The target was a DUF6894 family protein from Sphingomonas: MSRYYFHREGAGDTSDPAGAELPDDGAVREWAKREALILGIEQIRQQGRLVLGSRVTVTDEDGAEVARVCVGDAIEVHE

Starting antibody Fv, numbered sequentially along each chain: VH: QVQLLESGGGLVQPGGSLRLSCAASGFTDDFGVSSWVRQAPGKGLEWVSGINEIGDDIYYADSVKGRFTISRDNSKNTLYLQMNSLRAEDTAVYYCARMDLSLLRPETKDYWGQGTLVTVSS VL: QSVLTQPPSASGTPGQRVTISCSGSSSNEYFYFVSWYQQLPGTAPKLLIYKNDQRPSGVPDRFSGSKSGTSASLAISGLQSEDEADYYCSALAASFAEQVFGGGTKLTVL

Every structure and binding effect described here was predicted by computation, not measured.

## Mutant 1

The mutations were E to D at heavy position 53, F to Y at light 33 and A to Y at light 94. Heavy E53 had paired with target R34, and both light residues had touched target W31. The modelled interaction got weaker, so the starting design remained the template. No reliable pose emerged to explain why.

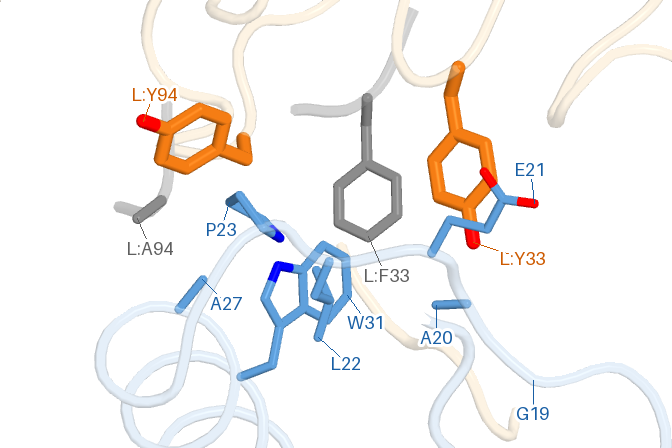
Light F33 and A94, each changed to Y, near target A20, A27 and W31, with old side chains gray, new ones orange and target residues blue. Dashes in these pictures mark polar contacts in a single prediction; the text counts only contacts that most of the models share.

## Mutant 2

The light chain took F to Q at position 33, K to R at 51 and L to P at 92. Light F33 and L92 had rested against target W31, while light K51 lacked a consistent partner. Predicted affinity hardly moved, and the template stayed. Light R51 hydrogen-bonded to the target G19 backbone, perhaps offsetting lost packing.

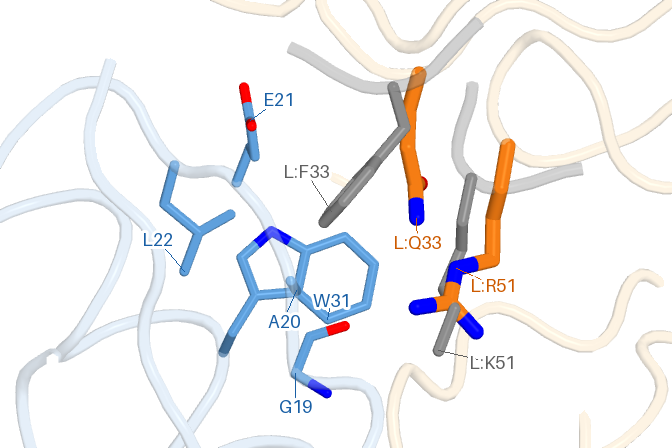
Light F33 to Q and K51 to R, near target G19, A20 and W31.

## Mutant 3

G became L at heavy position 32, which had no regular target contact. The predicted effect was negative, and the mutant was dropped. Its pose was too uncertain to suggest a cause.

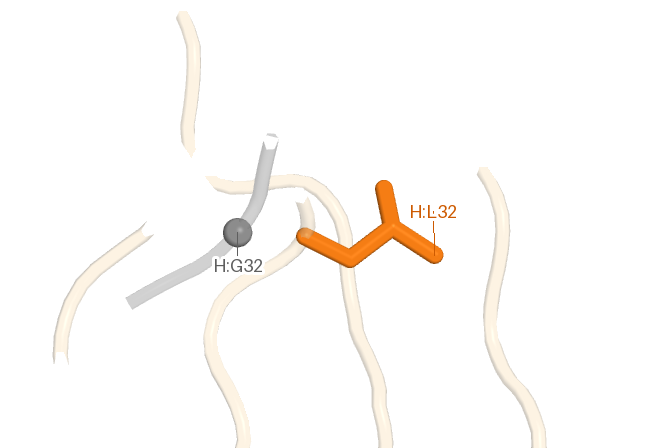
Heavy G32 to L, with no target residue close enough to draw.

## Mutant 4

This mutant combined L to I at heavy position 103, R to K at heavy 105 and A to T at light 94. The old residues' target partners included F6, E42 and W31, respectively. The predicted effect was neutral, leaving the template unchanged. Heavy I103 added packing against target A20, possibly compensating for the lost E42 salt bridge and W31 hydrogen bond.

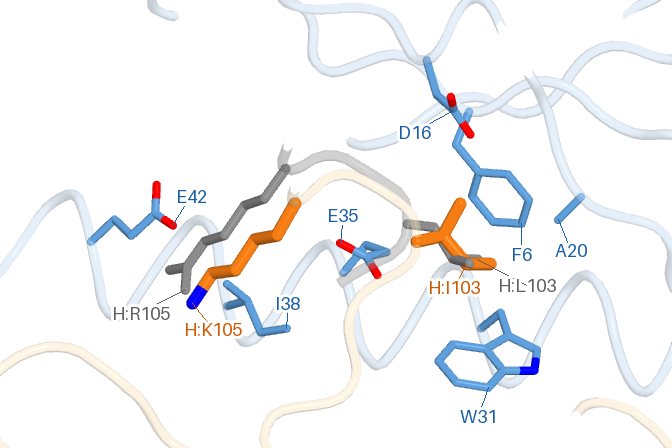
Heavy L103 to I and R105 to K, near target F6, A20 and E42.

## Mutant 5

N went to D at heavy position 52, G to L at heavy 55 and K to R at light 51. Only heavy N52 had touched the target, grazing L37. The modelled interaction got stronger, and this became the template.

Target R34 traded its salt bridge with heavy E53 for one with heavy D52 and packed against heavy L55. Light R51 paired with target D16 and bonded to the G19 backbone. Better charge matching probably helped, though no mutation could be credited alone.

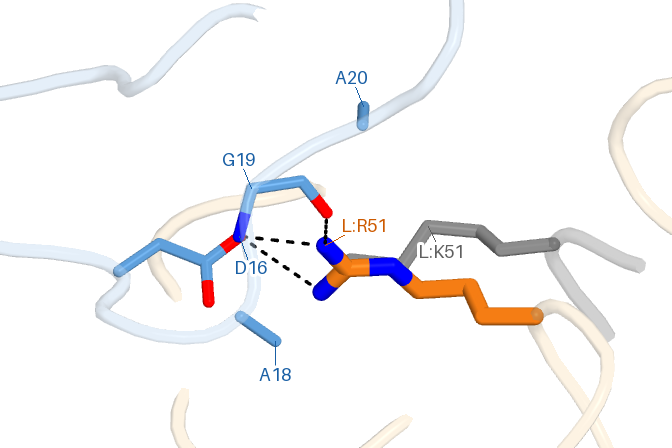
Light K51 to R, near target D16 and G19.

## Mutant 6

The mutations were L to P at heavy position 101, L to Y at heavy 104 and F to S at light 33. Heavy L101 had hydrogen-bonded to target R34, heavy L104 had nestled against the target's strands, and light F33 had touched target A20 and W31. Expected affinity fell sharply, and the template stood. Proline lost the backbone bond, serine lost contact, and tyrosine kept only target F6 and E35, suggesting a poor fit for its ring.

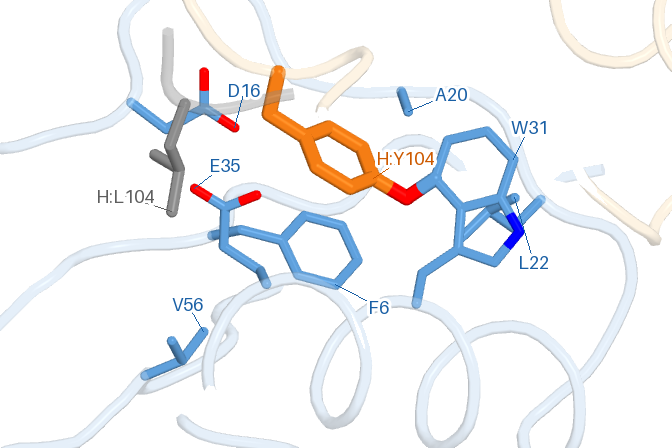
Heavy L104 to Y, near target F6, D16 and E35.

## Mutant 7

D became K at heavy position 57, previously without a stable partner. This was expected to enhance affinity and was carried forward. The lysine formed a salt bridge with target E30, so the gain likely came from placing a positive charge beside that acidic helix residue.

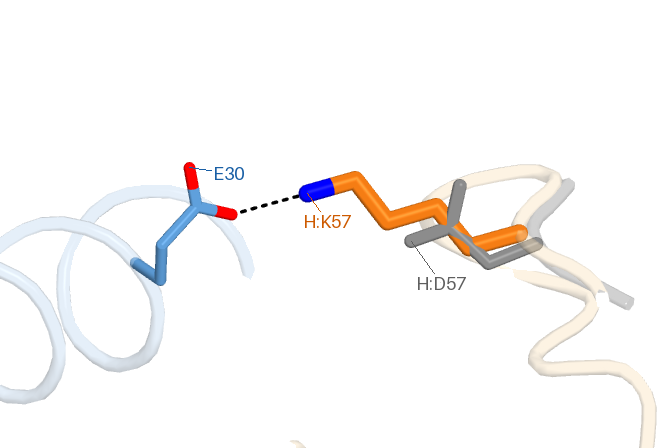
Heavy D57 to K, beside target E30.

## Mutant 8

The first light-chain binding loop took Y to G at position 30, F to Y at 31 and F to G at 33. Only light F33 had made steady contact, with target A20 and W31. The predicted effect was positive, giving a new template.

Light G30 formed a backbone-to-backbone hydrogen bond with target E21, and light Y31 lay against target M1, E21, L22, P23 and W31. The flexible glycines may have let the loop settle differently.

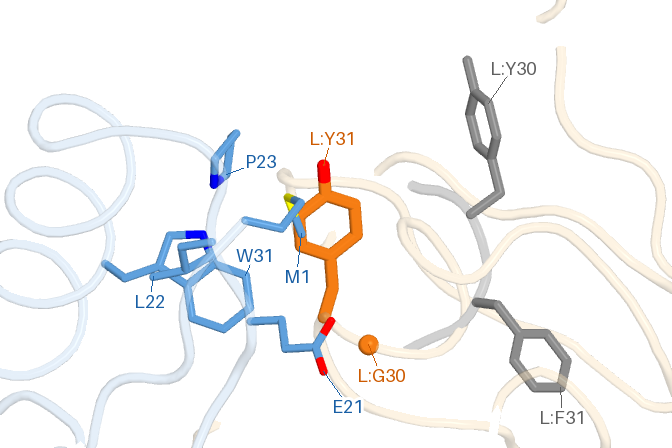
Light F31 to Y and Y30 to G near target E21, P23 and W31, with the old binder overlaid on the new pose.

## Mutant 9

L changed to Y at heavy position 103, Y to Q at light 32 and A to S at light 93. Heavy L103 had packed against target F6 and W31, and both light residues had brushed W31. The modelled interaction got much weaker, so nothing was kept. Heavy Y103 reached target A20 but lost F6, perhaps being too bulky for the leucine's place.

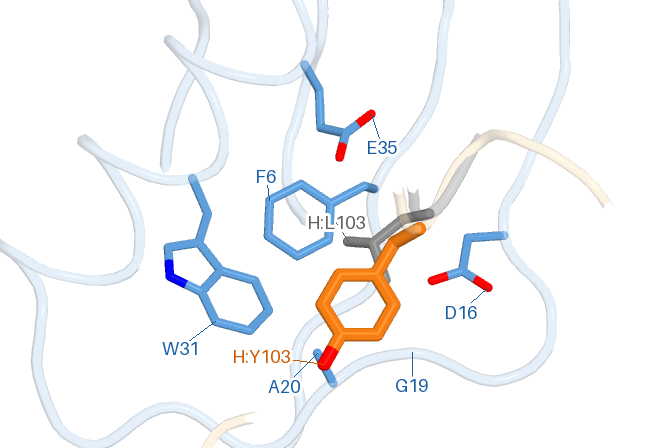
Heavy L103 to Y, near target F6, A20 and W31.

## Mutant 10

This mutant carried D to E at heavy position 29, K to H at heavy 57 and S to I at light 27. The heavy residues had formed salt bridges with target R45 and E30, respectively, while light S27 grazed target M1. The set was expected to reduce affinity and was discarded. Both bridges vanished, and the longer heavy E29 sat near target E42, where like charges probably repelled.

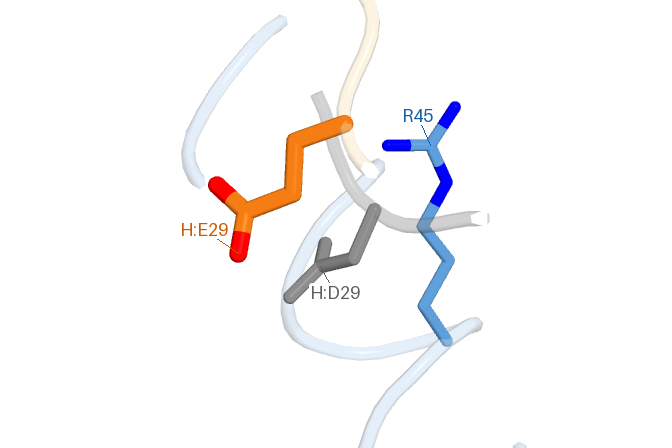
Heavy D29 to E, near target R45.

## Mutant 11

D went to F at heavy position 29, the partner of target R45. The predicted effect was strongly negative, and the template was retained. Phenylalanine found no lasting contact, suggesting that this site depended on charge pairing.

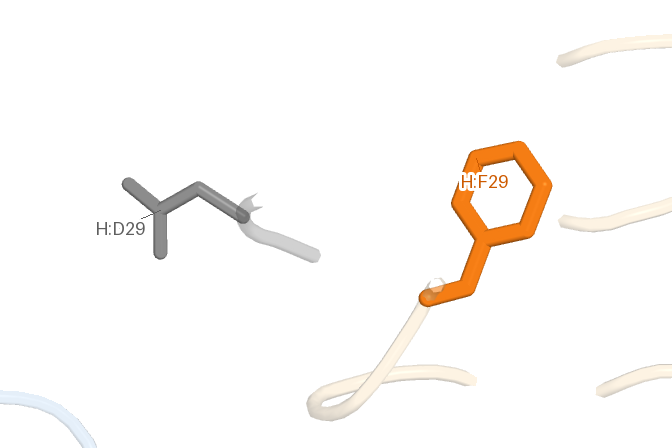
Heavy D29 to F, with the old binder overlaid on the new pose and no target residue close enough to draw.

## Mutant 12

R became H at light position 51, where arginine had engaged target D16 and G19. The modelled interaction weakened, so arginine stayed. Histidine packed against target A20 but was probably too short and too weakly charged to replace those polar contacts.

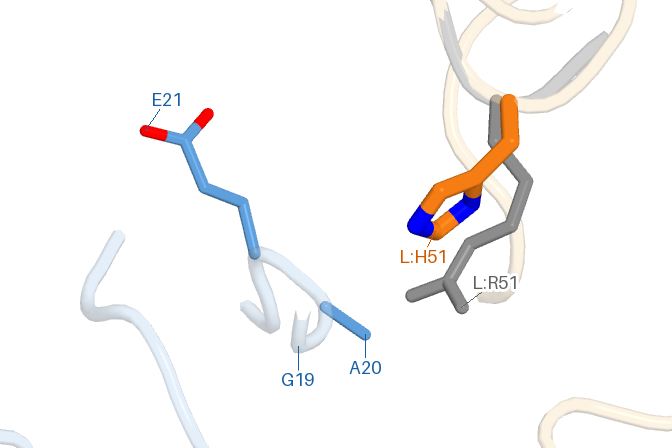
Light R51 to H near target G19 and A20, with the old binder overlaid on the new pose.

## Mutant 13

The heavy chain took D to I at position 52, S to I at 102 and L to G at 103. Heavy D52 had paired with target R34, and the others had hydrogen-bonded to target E35. A large reduction in affinity was expected, and the template held. No dependable pose was found, leaving lost polar contacts and packing as only a plausible cause.

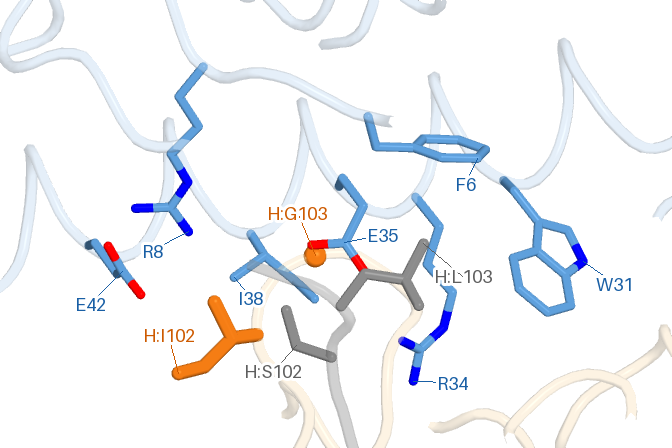
Heavy L103 to G and S102 to I, overlaid on the earlier pose near target F6, W31 and E35.

## Mutant 14

The mutations were D to E at heavy position 52, L to E at heavy 55 and F to I at light 96. All three old residues had contacted target R34. Predicted affinity dropped steeply, and the mutant was set aside. Heavy E52 and light I96 kept their partners, but heavy E55 left target E30 and R34 for K33 and L37. Repulsion from E30 may have contributed, though the contacts did not fully explain so large a loss.

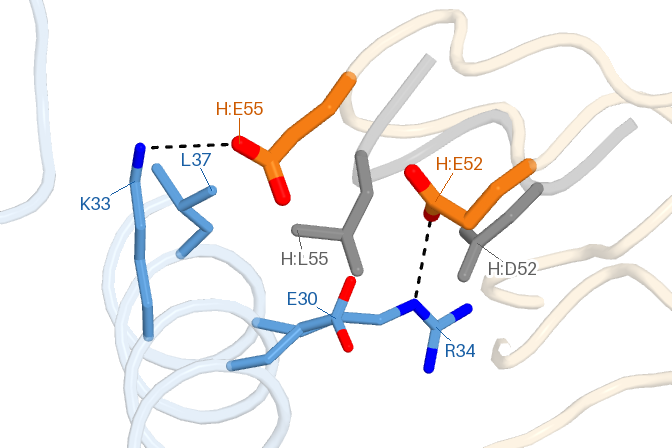
Heavy L55 and D52, each changed to E, near target E30, K33 and R34.

## Mutant 15

F went to S at heavy position 31, L to S at heavy 104 and Y to E at light 32. Heavy F31 had covered the target helix around I41, heavy L104 had met the strands, and light Y32 had skimmed target W31. The modelled interaction became far weaker, and the template remained. Heavy S104 gained hydrogen bonds to target R8 and E35, which apparently could not repay the packing lost at both heavy positions.

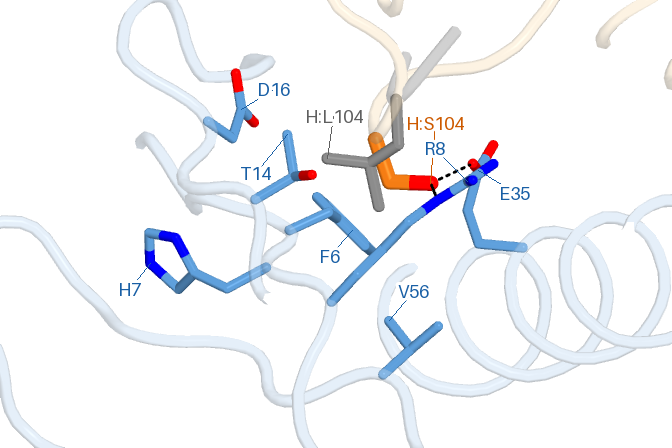
Heavy L104 to S, near target F6, R8 and E35.

## Mutant 16

This mutant combined G to L at heavy position 32, D to S at heavy 100 and A to L at light 94. Heavy G32 had grazed target R34, heavy D100 had no steady partner, and the light A94 backbone had bonded to target W31. The predicted effect was positive, and this became the template.

Light L94 kept that bond and added nonpolar packing against target P23, a possible source of the gain, although heavy F31 lost helix contacts. Leucine at heavy 32 had been unfavorable alone in the starting design, so its effect may have depended on context or been outweighed.

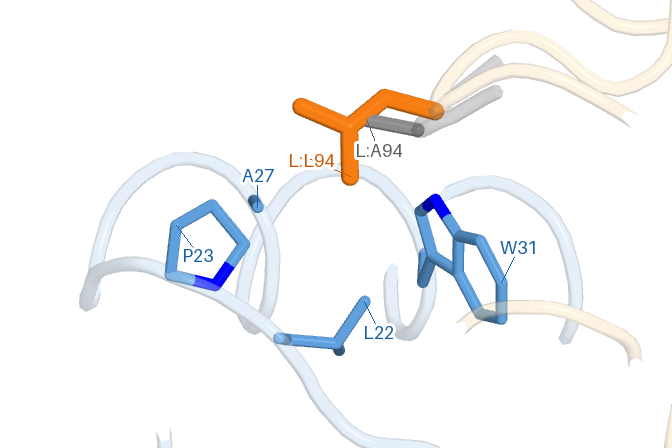
Light A94 to L, near target P23 and W31.

## Mutant 17

L became I at heavy position 103, Y became F at light 31 and R became N at light 51. The first two had packed around target W31, while light R51 held target D16 and G19. The mutations were expected to reduce affinity and were not adopted. Packing survived, but light N51 merely brushed target A18, pointing to the lost arginine contacts as the likely cause.

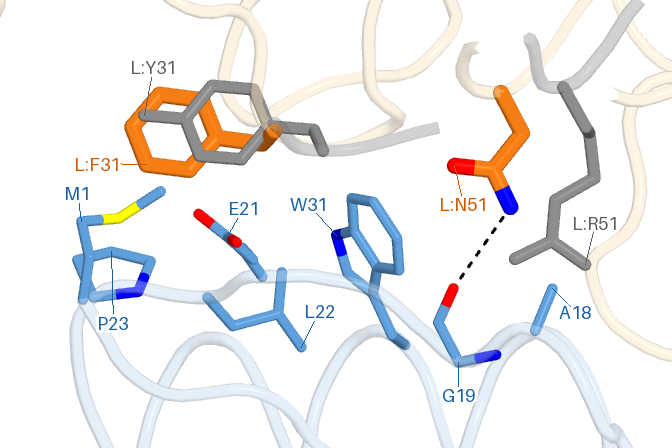
Light Y31 to F and R51 to N, near target A18, G19, P23 and W31.

## What the predictions favored

Mutant 16 was best overall, carrying forward mutants 5, 7 and 8, with a modelled interaction far stronger than at the start: VH: QVQLLESGGGLVQPGGSLRLSCAASGFTDDFLVSSWVRQAPGKGLEWVSGIDEILDKIYYADSVKGRFTISRDNSKNTLYLQMNSLRAEDTAVYYCARMSLSLLRPETKDYWGQGTLVTVSS VL: QSVLTQPPSASGTPGQRVTISCSGSSSNEGYYGVSWYQQLPGTAPKLLIYRNDQRPSGVPDRFSGSKSGTSASLAISGLQSEDEADYYCSALALSFAEQVFGGGTKLTVL

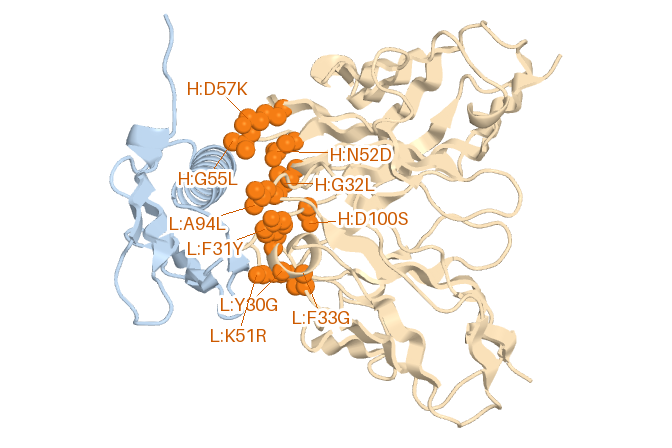
The final complex, with the target pale blue, the binder pale orange and side chains changed from the start as orange spheres.

The predictions favored matched charges around a nonpolar center. Aspartates at heavy 29 and 52 met target R45 and R34, while heavy K57, heavy R105 and light R51 met target E30, E42 and D16. Single mutations supported heavy D29, heavy K57 and light R51 most directly.

In the center, leucines at heavy 103 and 104 suited the surface around target F6, with isoleucine apparently tolerated at 103. Heavy S102 and the heavy 103 backbone hydrogen-bonded to target E35. Heavy I54 and L55 supplied nonpolar packing along the helix, and light Y31, L94 and F96 surrounded target W31 and P23.

The changes to avoid were those that removed charge at heavy 29 or light 51. On the less certain evidence of combined mutations, the predictions also disfavored tyrosine or very small residues at heavy 103 and 104, proline at heavy 101 and an acidic side chain at heavy 55.